The target was a YD repeat protein from Alphaproteobacteria.

Target sequence: MTPQTKQDCRYFLSYSGVKLPINLVSPLDPEALANRNTYIRAWFDARERLIRFEKLVYGEIELVHCYDYDDDGVLRRAAITMLDEEPVYVSFDQASSDAPAA

Starting minibinder: MRVRIRGDYIIVYMPRGPERRYLINLIEQLIRNVKSQRRVRRLLRQIFPNAFNEDDEPVIFRFQN

Co-folded model of the target and the binder:
Amino acid sequence: MTPQTKQDCRYFLSYSGVKLPINLVSPLDPEALANRNTYIRAWFDARERLIRFEKLVYGEIELVHCYDYDDDGVLRRAAITMLDEEPVYVSFDQASSDAPAA
Amino acid sequence: MRVRIRGDYIIVYMPRGPERRYLINLIEQLIRNVKSQRRVRRLLRQIFPNAFNEDDEPVIFRFQN
């Protein structure tokens, strides 16, 4: 068993897009956080895939996304949590593949 | 995301492109899990905070409670 070191996270100004996983935009240096009431912090796995992000507003976590991917790197599940609410789960079923030609 | 509530349904403005079908499927899952128009509206505005596009068109979703 290995003691857990403090996990590095990355910071962003905002997020955008109309698909999950959402696009995080405008990376922030940690020093820039001191002057902001709203920012994003995010964690990535060893393959650089977004696995979790949190939107902070005035020190409170208002939105959390957690993402699960399959072995091919395809998003299979998201858990989305708003402040003081139970998580909402979204599943991405790829069994009926109408994938375009690669 | 621009969202309006009218009675038993919610109106969501979304683009016409390939993202439209994806968004409809996603929103239908959210409605199944969240049985309140006000909570679905808040959820959509939090997930997709972008304001609006003039070319976005309305899609109507009905709650069946």
């Amino acid at each position: 068993m290995t003691p857990q070191t403090k996990q590095d996270c990355r910071y962003f100004l905002s997020y955008s897009g109309v698909k999950l996983p959402i696009n995080l935009v405008s990376p922030l240096d940690p020093e820039a956080l001191a002057n902001r009431n709203t920012y994003i912090r995010a964690w990535f796995d060893a393959r650089e895939r977004l696995i979790r992000f949190e939107k902070l507003v005035y020190g409170e976590i208002e939105l959390v996304h957690c993402y699960d991917y399959d072995d091919d790197g395809v998003l299979r599940r998201a858990a989305i949590t708003m402040l003081d609410e139970e998580p909402v789960y979204v599943s991405f079923d790829q069994a009926s593949s109408d994938a375009p030609a690669a | 995301m621009r969202v309006r509530i009218r009675g038993d349904y919610i109106i969501v403005y979304m683009p016409r492109g390939p993202e439209r079908r994806y968004l409809i499927n996603l929103i239908e899952q959210l409605i199944r899990n969240v049985k309140s128009q006000r909570r679905v509206r808040r959820l959509l505005r939090q997930i997709f905070p972008n304001a609006f596009n003039e070319d976005d068109e309305p899609v109507i979703f009905r709650f069946q409670n």

All structures and outcomes described here came from a structural model and remain plausible but untested predictions.

## Design 1: p.Tyr22Lys

Tyr22, in the binder's first helix, rested against target Lys19 and Phe92 and hydrogen-bonded to the backbone of target Leu20. With lysine in its place, the design ranked far lower than the start. No reliable binding pose emerged. Losing the ring and hydroxyl probably hurt, and a positive charge beside target Lys19 may have added repulsion.

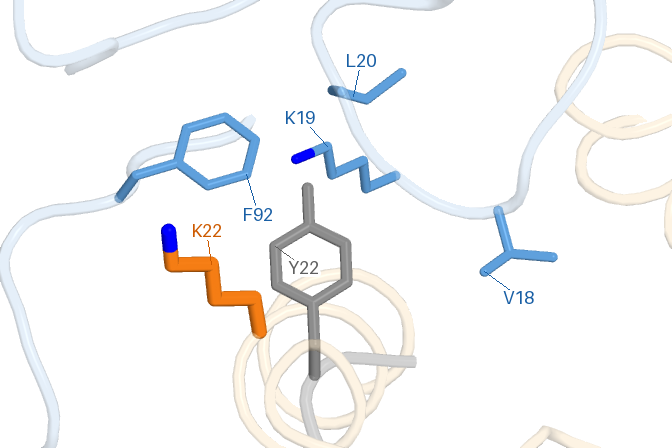
The p.Tyr22Lys site, with the old side chain gray, the new one orange, and target Val18, Lys19, Leu20 and Phe92 blue. Here and below, any dashes link polar atoms that lie close in one sampled model; the text goes by what most predictions agree on, which may be fewer bonds.

## Design 2: p.Leu26Tyr

One helical turn along, binder Leu26 lay against target Val90. Tyrosine here came out far behind in the prediction. The model could not place the binder with confidence, suggesting that the aromatic ring was too bulky for this spot.

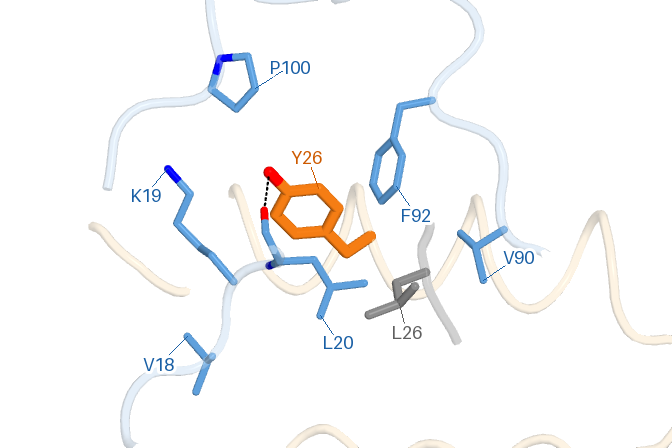
The p.Leu26Tyr mutation near target Leu20, Val90 and Phe92.

## Design 3: p.Pro49Leu

Pro49, in a binder loop, touched target Tyr15. Changing it to leucine left the ranking essentially level, so proline stayed. Leucine met the same tyrosine, and either nonpolar side chain apparently served.

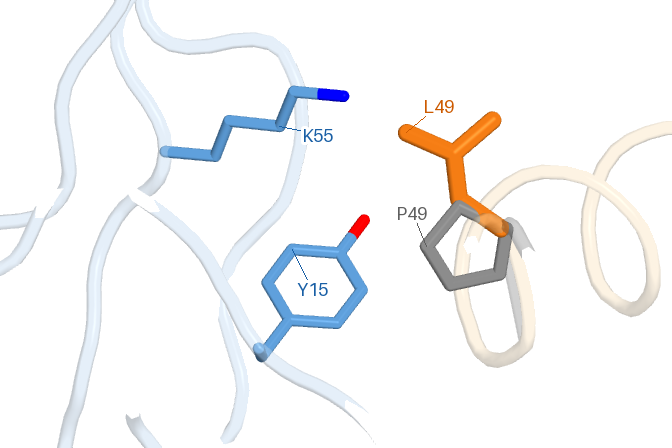
The p.Pro49Leu mutation beside target Tyr15 and Lys55.

## Design 4: p.Leu30Arg

Leu30, in the binder's first helix, only grazed target Val88 and Val90. Arginine was predicted to diminish binding greatly. There was no trustworthy pose, perhaps because a long, charged side chain suited those nonpolar valines poorly.

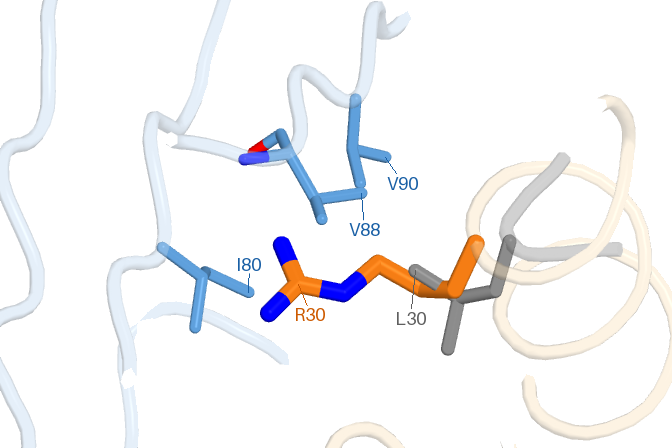
The p.Leu30Arg variant overlaid on the earlier design's pose, with target Ile80, Val88 and Val90.

## Design 5: p.Phe48Leu

The binder's loop residue Phe48 nestled against target Gly17, Val18 and Ile22. With leucine, the modelled interface deteriorated sharply. The binder's placement became uncertain. Although also hydrophobic, leucine probably could not replace the broad face of a ring.

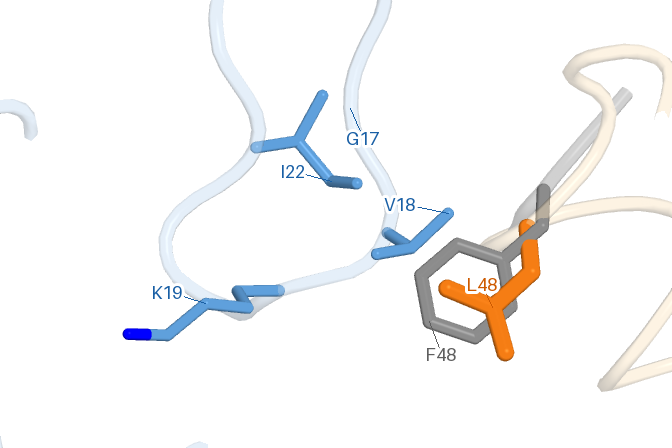
The p.Phe48Leu mutation with target Gly17, Val18, Lys19 and Ile22.

## Design 6: p.Asn50Glu

In the same binder loop, Asn50 brushed target Tyr15 and Ser16. The glutamate variant ranked lower than the incumbent, which was still the starting design. It yielded no dependable pose, and asparagine's faint contacts did not explain why.

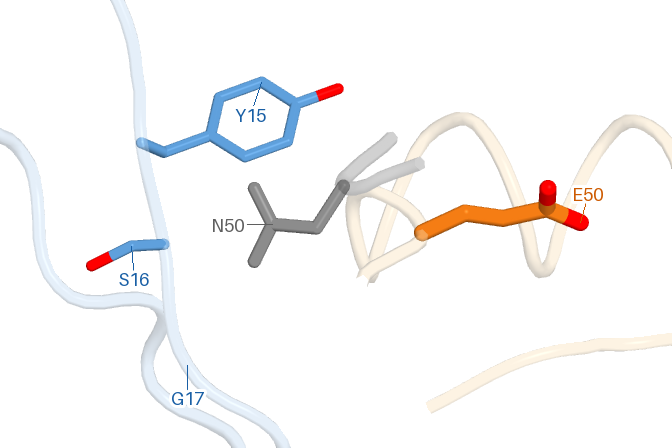
The p.Asn50Glu mutation near target Tyr15, Ser16 and Gly17.

## Design 7: p.Tyr22Phe

This mutation removed only the hydroxyl of binder Tyr22, which bonded to the backbone of target Leu20. The result was expected to be a weaker binder. The ring contacted target Val18, Lys19, Leu20 and Phe92, so the missing hydrogen bond was the likely cost.

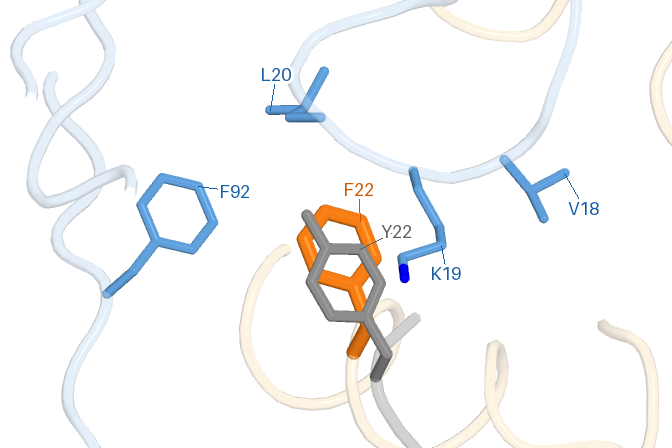
The p.Tyr22Phe mutation among target Val18, Lys19, Leu20 and Phe92.

## Design 8: p.Tyr22Glu

Glutamate replaced binder Tyr22 where it met target Lys19, Leu20 and Phe92. The design came out behind in the prediction. Its pose was unreliable, and any attraction to the target lysine apparently could not make up for the lost ring and hydroxyl.

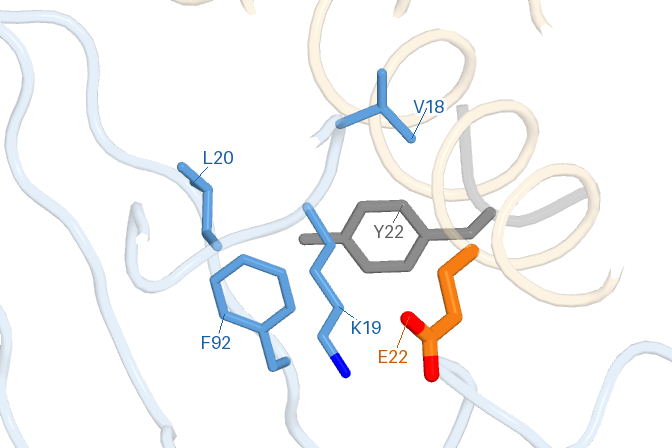
The p.Tyr22Glu mutation with target Val18, Lys19, Leu20 and Phe92.

## Design 9: p.Glu19Asp

Glu19, in the binder's first helix, leaned on target Val18 and Lys19. Shortening it to aspartate was predicted to boost binding, and this design became the incumbent. Asp19 kept the valine contact and formed a salt bridge with target Lys19. The shorter side chain probably held the same negative charge in a better position.

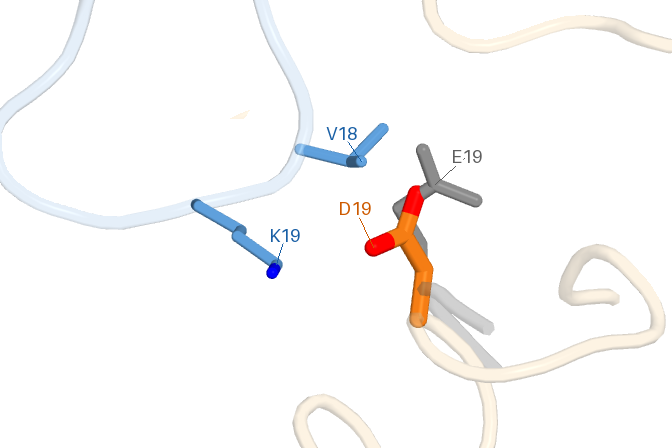
The p.Glu19Asp mutation beside target Val18 and Lys19.

## Design 10: p.Tyr22Gln

Binder Tyr22, with its ring against target Lys19 and Phe92 and its bond to target Leu20, became glutamine. This ranked lower than the new incumbent. Gln22 kept the backbone bond and the Phe92 contact, but binder Asp19 lost its salt bridge. Taken with the phenylalanine result, this suggested that the position needed both a ring and a hydrogen-bond donor.

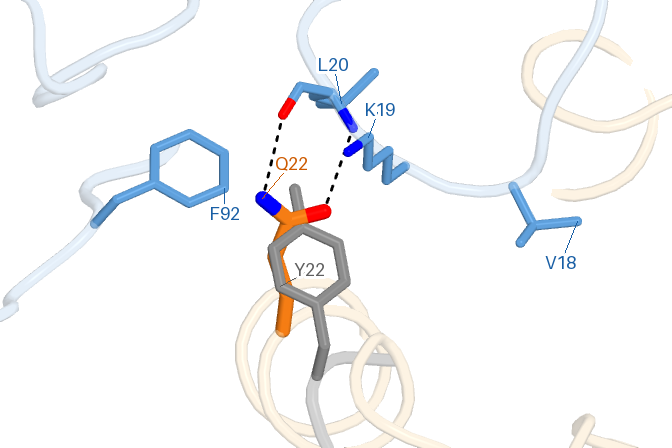
The p.Tyr22Gln mutation among target Val18, Lys19, Leu20 and Phe92.

## Design 11: p.Leu26Val

Binder Leu26, lying against target Val90, was trimmed to valine. The modelled interface improved, and the mutation was carried forward with Asp19. Val26 still reached target Val90, while binder Phe48 lost contact with target Gly17 and Lys19. A compact hydrophobic group may have fitted more easily, though the contacts did not explain the gain.

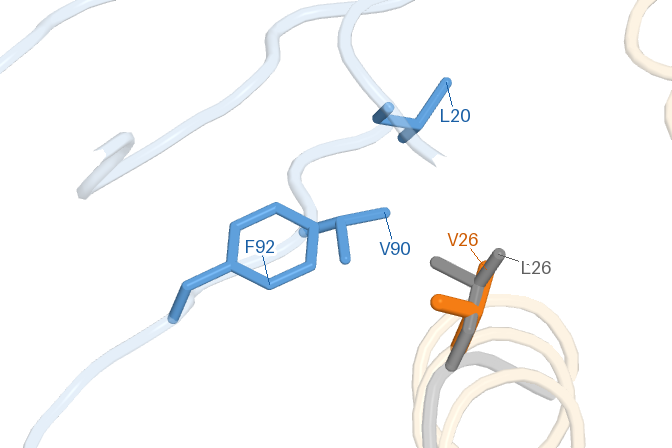
The p.Leu26Val mutation with target Leu20, Val90 and Phe92.

## Design 12: p.Val26Thr

Binder Val26, touching target Val90, became threonine, which has a similar shape with a hydroxyl replacing one methyl. The change was predicted to diminish binding. Thr26 only skimmed target Leu20 and Val90. Binder Asp19 lost its salt bridge, and binder Tyr22 its hydrogen bond and its contact with target Phe92. A polar group probably sat badly on this greasy patch and unsettled its neighbors.

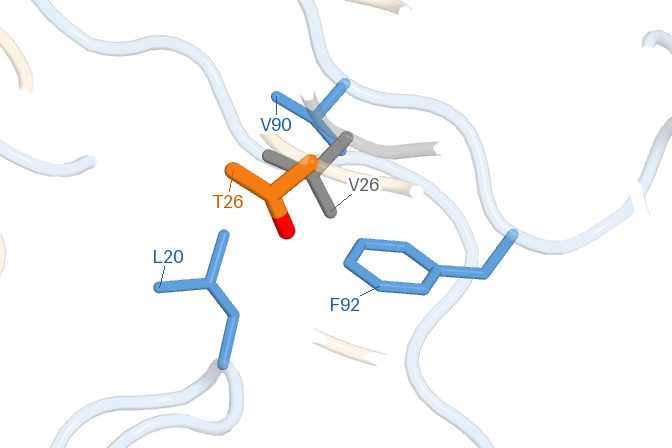
The p.Val26Thr mutation near target Leu20, Val90 and Phe92.

## Design 13: p.Leu30Phe

By now, binder Leu30 rested against target Val88. Phenylalanine ranked far lower. Yet its ring reached target Ile80, Val88 and Val90, and binder Ile47 gained contact with target Ile22. These additions did not account for the drop, though the ring may have crowded the site. Touching more residues need not mean fitting better.

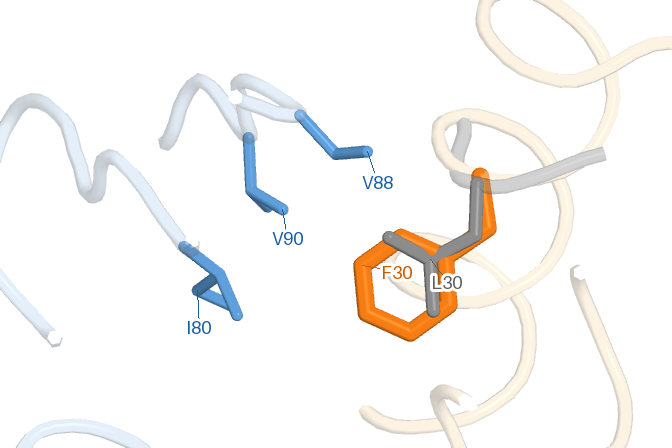
The p.Leu30Phe mutation with target Ile80, Val88 and Val90.

## Design 14: p.Asn33Gln

Asn33, at the end of the binder's first helix, hydrogen-bonded to the backbone of target Tyr89. Glutamine, one methylene longer, came out far ahead in the prediction and gave a new incumbent. Gln33 kept that bond while settling against target Val88 and Tyr89. Binder Leu30 gained contact with target Val90, and binder Gln46 a further hydrogen bond to target Tyr15, although binder Val34 left target Val88. The extra reach probably seated the helix better along the target strand.

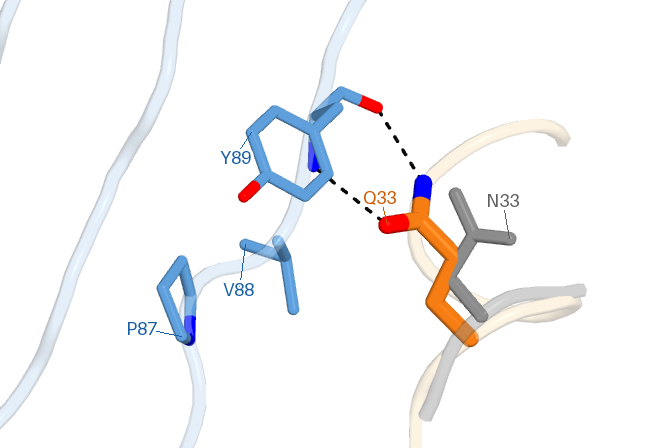
The p.Asn33Gln mutation beside target Pro87, Val88 and Tyr89.

## Design 15: p.Phe48Tyr

A hydroxyl was added to binder Phe48, which lay against target Val18 and Ile22. Predicted binding was about unchanged, and the incumbent stood. Tyr48 kept both contacts, reached target Gly17 and bonded to the backbone of target Val18. Losses elsewhere may have offset this: binder Asp19's salt bridge and binder Gln46's side-chain bonds to target Tyr15 and Lys55.

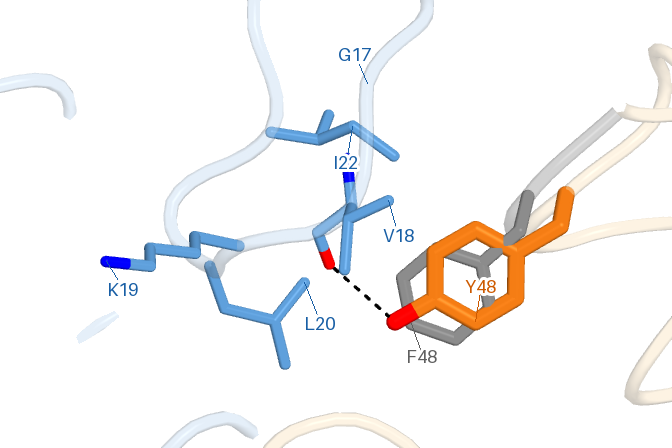
The p.Phe48Tyr mutation among target Gly17, Val18, Lys19, Leu20 and Ile22.

## Design 16: p.Gln29Thr

Gln29, in the binder's first helix, contacted target Val90 and hydrogen-bonded to the backbone of target Ser91. The threonine variant was expected to be a far weaker binder. Thr29 lost the bond and merely grazed target Tyr89, Val90 and Ala101, while binder Leu30 slipped off target Val90. Threonine was probably too short to span the gap.

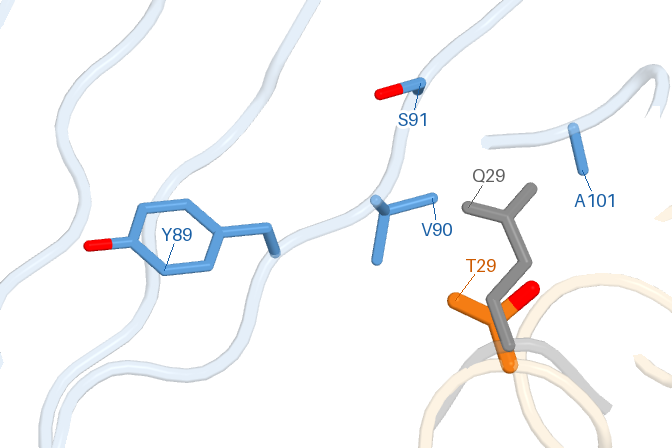
The p.Gln29Thr mutation near target Tyr89, Val90, Ser91 and Ala101.

## What the predictions favored

The best design was design 14, carrying p.Glu19Asp + p.Leu26Val + p.Asn33Gln. It ranked far higher than the start, with a confidently predicted interface.

Final sequence: MRVRIRGDYIIVYMPRGPDRRYLINVIEQLIRQVKSQRRVRRLLRQIFPNAFNEDDEPVIFRFQN

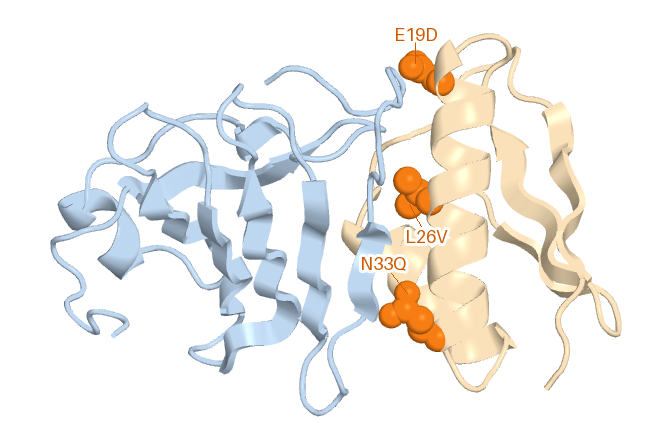
The final complex, with the target pale blue, the binder pale orange and side chains that differ from the start as orange spheres.

The predictions favored a helix with modest aliphatic side chains, binder Val26 and Leu30, over target Val88, Val90 and Phe92. Around them, they preferred binder residues able to both pack and bond to the target's backbone: Tyr22, Gln29 and Gln33. Binder Asp19 supplied a short acid for target Lys19, and binder position 48 did best with an aromatic ring against target Val18 and Ile22. The binder's second helix contributed through Arg42, Leu43, Gln46 and Ile47, which were never varied, while position 49 accepted proline or leucine.

In the binder, the predictions argued against replacing Tyr22, placing aromatic or polar groups at 26 or 30, using shorter side chains at 29 or 33, removing the ring at 48, and putting glutamate at 50.